# Fitting a nanobody to a TonB-dependent receptor plug domain protein

The surface this nanobody covers is a hydrophobic patch of strand and loop residues, bordered by charged side chains. It belongs to a TonB-dependent receptor plug domain-containing protein from a Gemmatimonadales bacterium. All structures and binding effects here are computed, not measured.

Target sequence: MRVRAQLAMLAGLLVLSACAASSQAGGPARDRNRITAAEMEAVNARTAMDAVRRLRSSWLRGVGGARPVVYVDNIRMGGLEVLERMAVEDISELRFMSGPDATTRYGTGHMGGAILVSTKR

Starting nanobody: QVQLVESVGGLVQPGDSLRLSCAASGPTFSIFATAWFRQVPGKEREFVSHINAIGRTNYADSVEGRFTISRDSAKRTVYLQMNTLAPEDTAAYYCAASPYLPTRNLGPERYSSWGQGTLVTVSS

Folding the sequences together gives this model.
Amino acid sequence: MRVRAQLAMLAGLLVLSACAASSQAGGPARDRNRITAAEMEAVNARTAMDAVRRLRSSWLRGVGGARPVVYVDNIRMGGLEVLERMAVEDISELRFMSGPDATTRYGTGHMGGAILVSTKR
Amino acid sequence: QVQLVESVGGLVQPGDSLRLSCAASGPTFSIFATAWFRQVPGKEREFVSHINAIGRTNYADSVEGRFTISRDSAKRTVYLQMNTLAPEDTAAYYCAASPYLPTRNLGPERYSSWGQGTLVTVSS
Repeated sequence: MRVRAQLAMLAGLLVLSACAASSQAGGPARDRNRITAAEMEAVNARTAMDAVRRLRSSWLRGVGGARPVVYVDNIRMGGLEVLERMAVEDISELRFMSGPDATTRYGTGHMGGAILVSTKR
Repeated sequence: QVQLVESVGGLVQPGDSLRLSCAASGPTFSIFATAWFRQVPGKEREFVSHINAIGRTNYADSVEGRFTISRDSAKRTVYLQMNTLAPEDTAAYYCAASPYLPTRNLGPERYSSWGQGTLVTVSS
């Protein structure tokens, strides 16, 4: 006697779950203004820029043509190109500061905000 | 491209001090770390020290406490002060520049520009 329990309960039901897979980056408890070393390792990022593009691409958008200013351990280093020069293994975290907050902390010229790189000891 | 010129080295006695300089020219805005390496003929280049654009320094264990790296940004020059020199410090010393901003030492493959080298001889 052959049971056609063709478990054809197909991956079709699993396919419905696949739509949620794209939410990996957006957990409600995540700090959207922070990238940790663990997050950068999990996506195999090589540079700080790679990490921001993969995890927080909205940081790169800027405001009114102004882009974020990059700080490394509280030292102003320049524009976004600095992030291409920083290997992830040297970084403990990345933070984003909005234009208003960056202006309060650093003064004028921060309309696009700031990206703060903290290096490992 | 970036060009690096080391100062003239020298012949010194054990226990003496010597200061090397590395002057940079060209598009120096692309330099995010400057290092000293040394090489004895027939051996691979050995990392000595680096200083990066935010002022962090690292040293090889063999020179820590005796050598000091420093930078004069206005002169675009990096210095290596070598104190308490010993015969095992005899080598060709090379400065090198990197476009990367490391907080730890880099292997020589990460350095894009190199000086011609300068000989330091510590006689016995």

Numbering is sequential along each chain, not by an antibody scheme. Mutations are always in the binder, and the starting nanobody is the first lead.

## Round 1: Pro99 to Lys, Arg104 to Lys

Problem: Is this variant predicted to improve on the current lead?

Solution: No, it is a step backward. In the lead's CDR3, Pro99 grazes target Arg85 and Arg104 forms a salt bridge with target Asp90. The variant cannot be placed reliably. Lysine keeps arginine's charge but has less reach and hydrogen-bonding capacity.

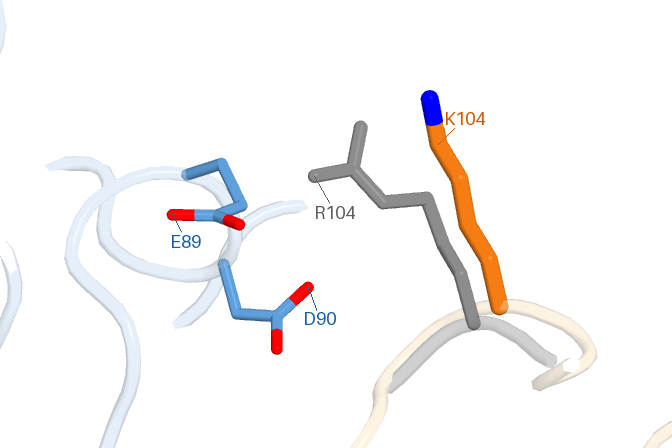
Arg104 to Lys near target Glu89 and Asp90, with the old side chain gray, the new one orange and target residues blue. Each close-up shows one of several predicted models, with close polar atoms joined by dashes; some don't hold up in repeat predictions, and the text doesn't count them.

## Round 2: Ser30 to Val, Pro99 to Lys

Problem: Do these mutations hurt predicted binding?

Solution: Yes, they hurt it. Ser30, in CDR1, and Pro99 both brush target Arg85, and the variant's position is uncertain. Lys99 recurs here, suggesting that positive charge beside that arginine is unwelcome.

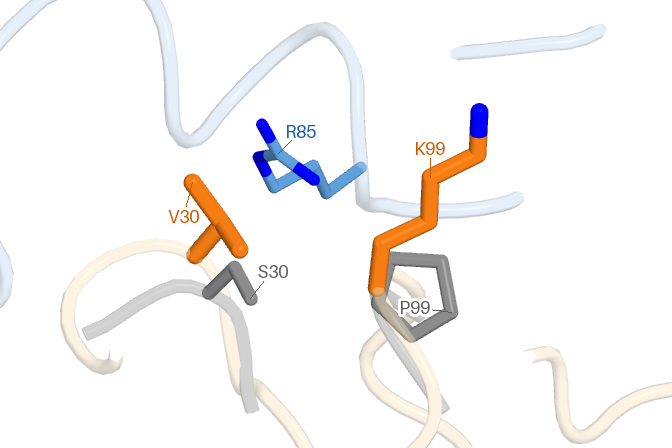
Pro99 to Lys and Ser30 to Val near target Arg85.

## Round 3: Ser30 to Tyr, Phe32 to Glu, Pro99 to Glu

Problem: Do these mutations tighten or loosen the modelled complex?

Solution: They loosen it greatly, leaving no dependable pose. The lead's Phe32, in CDR1, rests against target Met77, Val82 and Arg85. A charged glutamate may suit this largely nonpolar spot poorly, though the other mutations could contribute.

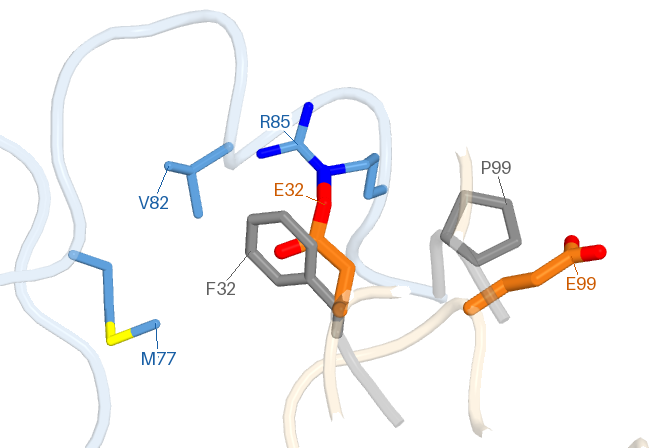
Phe32 to Glu and Pro99 to Glu near target Met77, Val82 and Arg85.

## Round 4: Ser30 to Asp, Arg104 to Ile, Arg110 to Ser

Problem: Is this variant expected to bind more weakly or more strongly than the current lead?

Solution: Much more weakly, most likely. The lead's CDR3 arginines, Arg104 and Arg110, pair with target Asp90 and Glu89 respectively. Neither replacement can form a salt bridge, which may explain why no clear complex emerges.

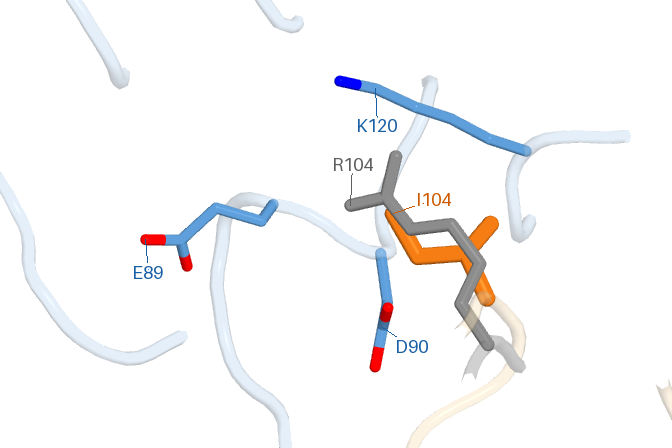
Arg104 to Ile near target Glu89, Asp90 and Lys120.

## Round 5: Arg56 to Leu, Pro102 to Lys

Problem: Is this variant a stronger predicted binder than the current lead?

Solution: No, it is far weaker and has no trustworthy pose. Arg56, in CDR2, forms a salt bridge with target Asp73 and hydrogen bonds to target Thr119 and the Lys120 backbone. Pro102, in CDR3, only skims target Asp90. Leucine cannot make those polar contacts, but Lys102 could equally be responsible.

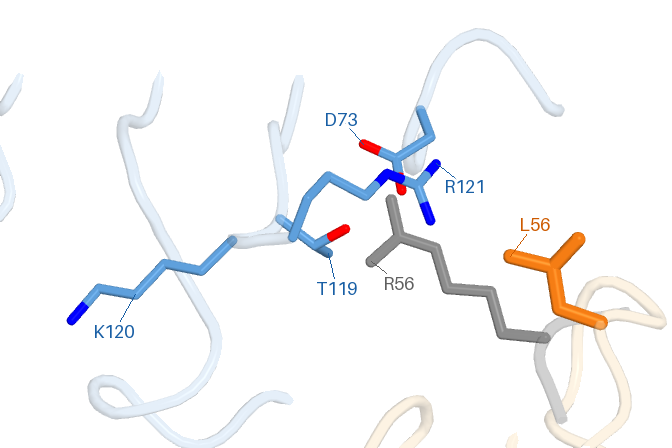
Arg56 to Leu near target Asp73, Thr119, Lys120 and Arg121.

## Round 6: Ser30 to Trp, Pro99 to Tyr, Leu101 to Gln

Problem: Does this variant outperform the current lead in predicted binding?

Solution: No, it underperforms badly. The lead's Leu101, in CDR3, lies against target Val72 and Met86 and makes a backbone-to-backbone hydrogen bond with target Arg85. The variant's placement is unresolved. Polar glutamine may fit that greasy site poorly, and the new rings may crowd Arg85.

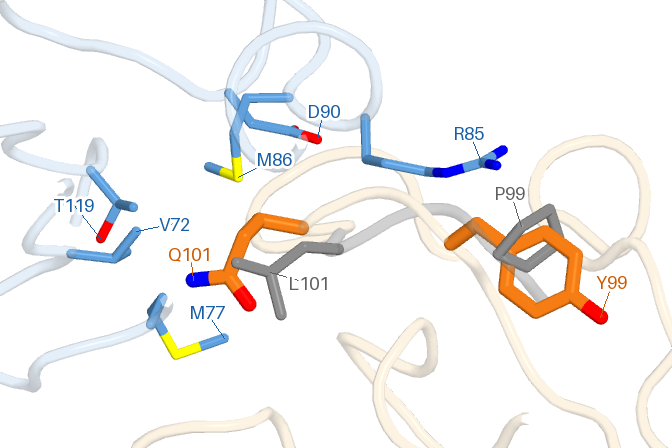
Leu101 to Gln and Pro99 to Tyr near target Val72, Met77, Arg85 and Met86.

## Round 7: Ile54 to Leu, Leu101 to Val, Pro102 to Asn

Problem: Is this variant predicted to be an improvement?

Solution: No, it is roughly equal, so the lead stays. Leu54, in CDR2, keeps isoleucine's contacts with target Val72, Ile75 and Met77 but loses Asp73. Val101 trades target Val72 for packing on Arg85, retaining Met86 and the backbone bond. Asn102 makes only glancing contact. Swaps that stay hydrophobic seem tolerable at 54 and 101.

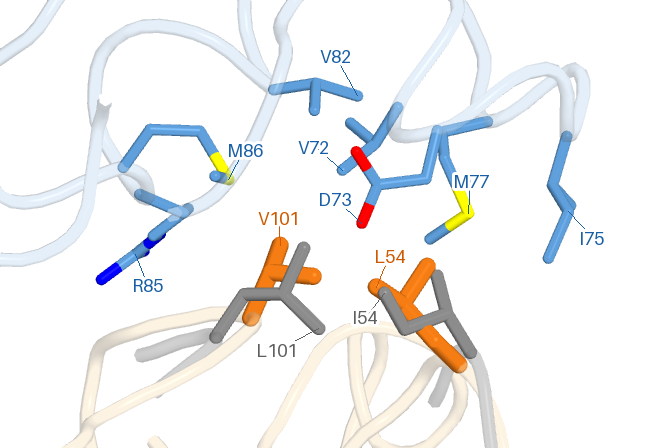
Ile54 to Leu and Leu101 to Val near target Val72, Ile75, Met77, Arg85 and Met86.

## Round 8: Phe32 to Met, Arg56 to Ser, Pro99 to Asp

Problem: Does this combination harm predicted binding?

Solution: Yes, severely. It removes Phe32's ring from target Met77, Val82 and Arg85, and Arg56's charge from target Asp73. With no reliable model of the complex, the loss cannot be pinned on any one mutation.

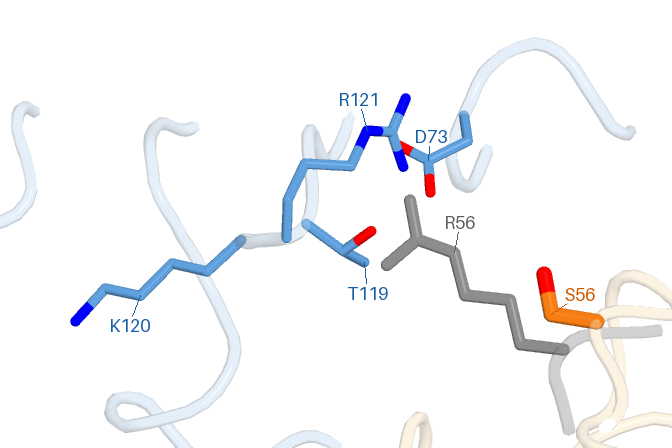
Arg56 to Ser near target Asp73, Thr119, Lys120 and Arg121.

## Round 9: Ile54 to Gly, Pro99 to Val, Tyr100 to Trp

Problem: In the model, does the complex tighten or loosen?

Solution: It loosens sharply, and the binder finds no definite position. The lead's Ile54 covers target Val72, Asp73, Ile75 and Met77, while Tyr100, in CDR3, leans on target Arg85. Glycine probably leaves the hydrophobic patch bare, and tryptophan may be too bulky.

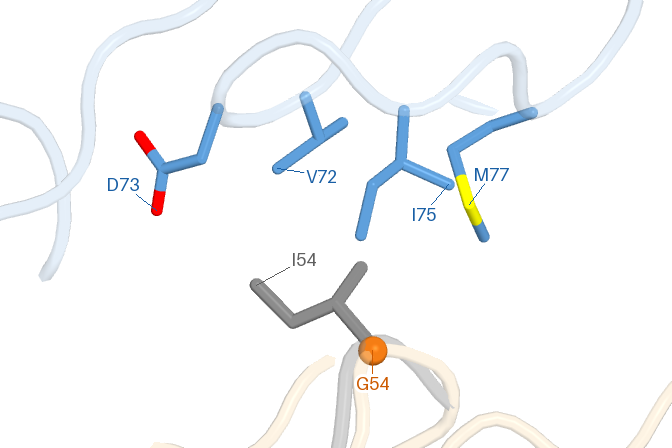
Ile54 to Gly, laid onto the lead's pose, near target Val72, Asp73, Ile75 and Met77.

## Round 10: Phe32 to Leu, Pro99 to Ala, Leu101 to Lys

Problem: Would predicted binding be weaker or stronger?

Solution: Far weaker, most likely, with the pose left in doubt. Lys101 would bring a charge to leucine's place against target Val72 and Met86, close to positive Arg85. That is a plausible cause, though it is not isolated.

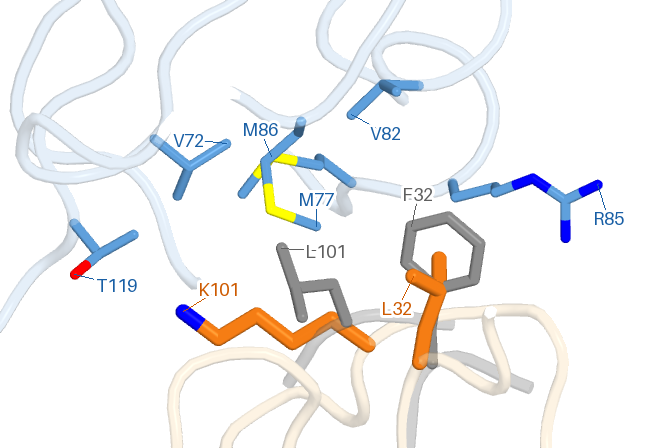
Leu101 to Lys and Phe32 to Leu, laid onto the lead's pose, near target Val72, Met77, Arg85 and Met86.

## Round 11: Arg56 to Ser, Pro102 to Ile

Problem: Is this variant a stronger binder in the prediction?

Solution: Yes, and it becomes the current lead. Ser56 holds no lasting contact, but Ile102 packs against target Met86 and Thr119, where proline merely skimmed Asp90. The binder shifts: Tyr100 gains target Met86 and Ala87, while Phe32 loses target Met77 and Arg85. The Arg56 salt bridge is dispensable here, perhaps because the new hydrophobic packing compensates.

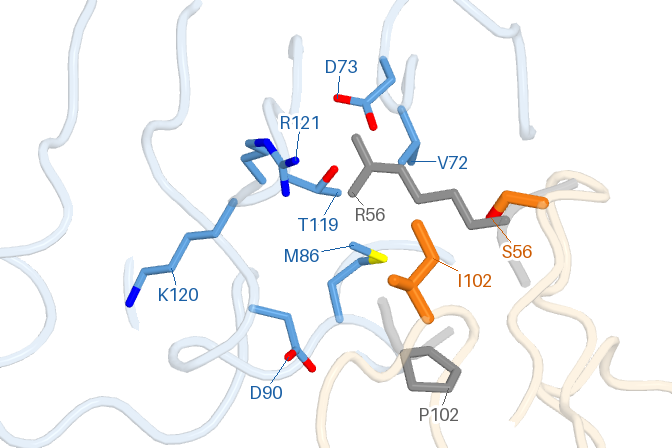
Arg56 to Ser and Pro102 to Ile near target Asp73, Met86, Asp90 and Thr119.

## Round 12: Ser30 to Trp, Ile102 to His, Arg110 to Leu

Problem: Is this variant predicted to outperform the current lead?

Solution: No, it falls far short and cannot be positioned with confidence. The lead's Arg110 now forms salt bridges with target Glu89 and Asp90, which leucine cannot do. The more polar histidine may also replace Ile102 poorly against target Met86 and Thr119.

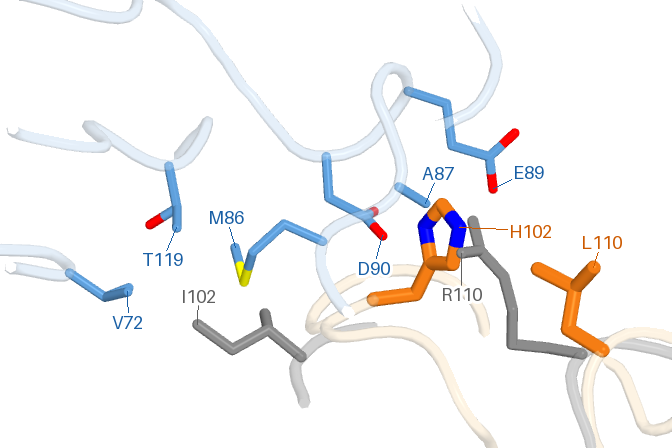
Ile102 to His and Arg110 to Leu, laid onto the lead's pose, near target Met86, Glu89, Asp90 and Thr119.

## Round 13: Phe32 to Met, Ile54 to Leu, Pro99 to Asp

Problem: Do these mutations make a predicted improvement on the current lead?

Solution: Yes, and all are carried forward. Asp99 keeps proline's backbone hydrogen bond to target Arg85 and adds a salt bridge to it. Leu54 extends the packing on target Val72 and Ile75 to Met77. Neither Phe32 nor Met32 makes steady contact.

Met32, Ser56 and Asp99 fare badly together in round 8. This variant differs from that one only by Leu54 and Ile102, so context matters.

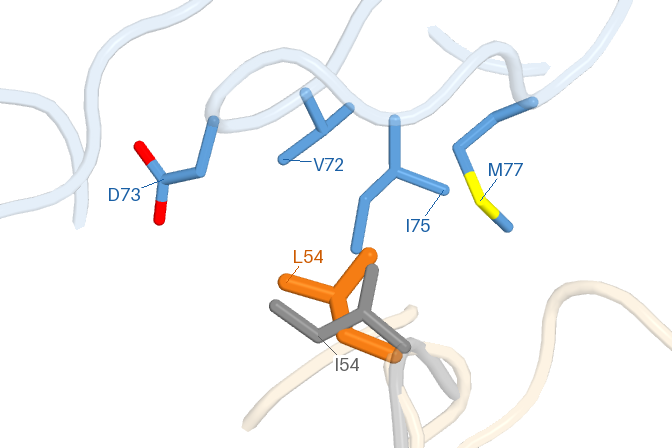
Ile54 to Leu near target Val72, Asp73, Ile75 and Met77.

## Round 14: Tyr100 to Asp, Leu101 to Asp

Problem: Is binding predicted to suffer?

Solution: Yes, heavily, and no convincing pose remains. The lead's Tyr100 covers target Arg85, Met86 and Ala87, and its Leu101 covers target Met77, Val82, Arg85 and Met86. Short, charged aspartates probably cannot replace that packing, even beside an arginine.

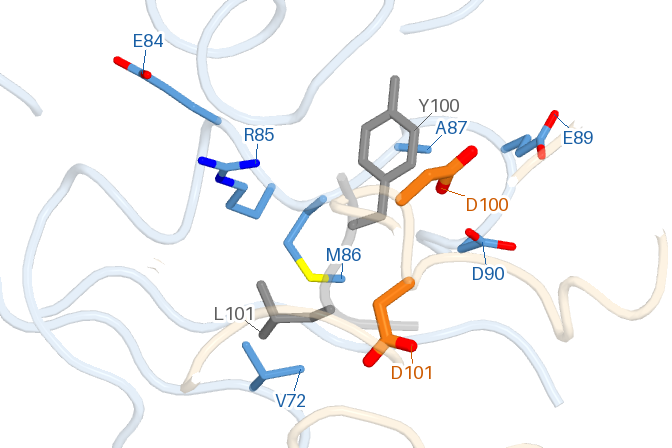
Tyr100 to Asp and Leu101 to Asp, laid onto the lead's pose, near target Val72, Arg85, Met86 and Ala87.

## Round 15: Leu101 to Gln, Arg104 to Asn

Problem: Does this pair tighten or loosen the computed complex?

Solution: It loosens it greatly, leaving the arrangement uncertain. The lead's Arg104 lies against target Asp90 and hydrogen-bonds to the backbone of target Lys120 and Arg121. Asparagine is probably too short to do the same, while Gln101 again puts a polar group on the hydrophobic patch.

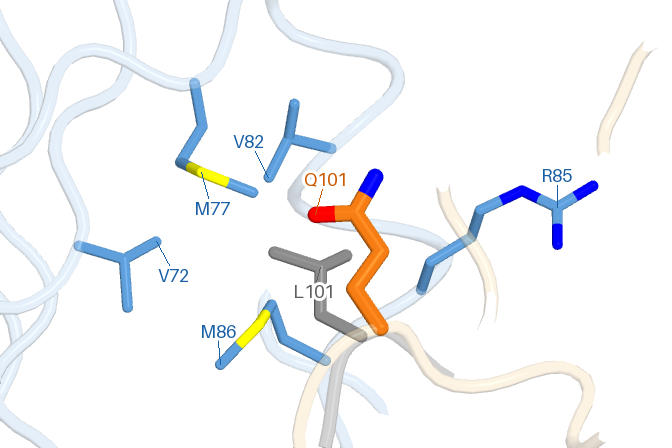
Leu101 to Gln near target Val72, Met77, Val82, Arg85 and Met86.

## Round 16: Phe29 to Ser, Leu54 to Ile, Tyr111 to Phe

Problem: Should this variant bind more weakly or more strongly, by prediction?

Solution: Much more strongly, most likely, and it becomes the lead. Ile54 keeps leucine's contacts and regains target Asp73. In CDR1, Ser29 grazes target Arg85, where Phe29 has no steady contact. That arginine exchanges packing with binder Thr28 and Ile31 for packing with Met32 and a backbone hydrogen bond from Ser30. Position 111, in CDR3, makes no steady contact either way. These modest changes do not fully explain so large a gain.

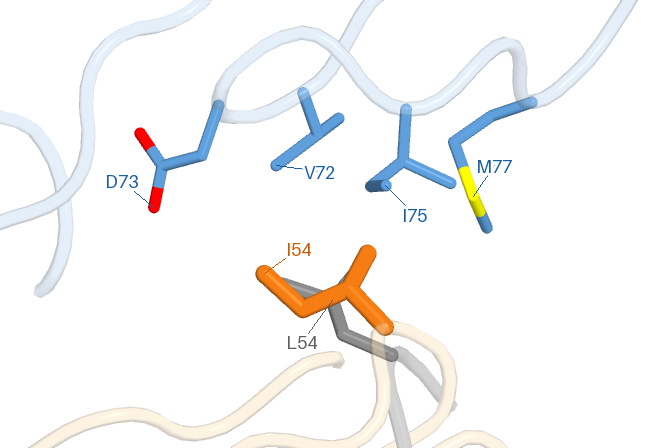
Leu54 to Ile near target Val72, Asp73, Ile75 and Met77.

## The resulting design

The round 16 variant is the best overall, with a confidently modelled interface and far better predicted binding than the start. It carries Ser29, Met32, Ser56, Asp99, Ile102 and Phe111, with Ile54 restored.

Final sequence: QVQLVESVGGLVQPGDSLRLSCAASGPTSSIMATAWFRQVPGKEREFVSHINAIGSTNYADSVEGRFTISRDSAKRTVYLQMNTLAPEDTAAYYCAASDYLITRNLGPERFSSWGQGTLVTVSS

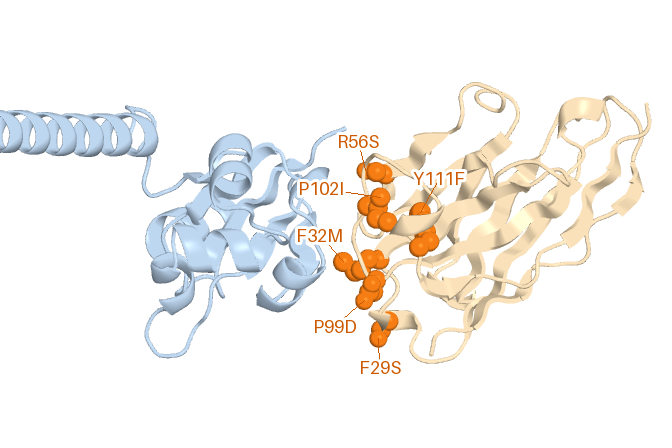
The whole final complex, with the target pale blue, the binder pale orange and side chains that differ from the start as orange spheres.

## What this target wants

Since mutations come in groups, these preferences are inferences. The predictions favor aliphatic side chains on the hydrophobic patch: binder Ile54 over target Val72, Ile75 and Met77, and Leu101 against target Met86. They also favor keeping Tyr100 across target Arg85, Met86 and Ala87.

At the target's acidic edge, Glu89 and Asp90, they favor arginines at binder 104 and 110, supported by hydrogen bonds from Thr103 and Asn105. Target Arg85 takes backbone hydrogen bonds from binder Ser30 and Leu101, and packing from Met32. Binder Ile102 and Asp99 each arrive with a predicted gain, though neither is among the final model's main contacts.

The predictions disfavor polar or charged residues at binder 101, glycine at 54, lysine at 99, and replacing Tyr100, Arg104 or Arg110.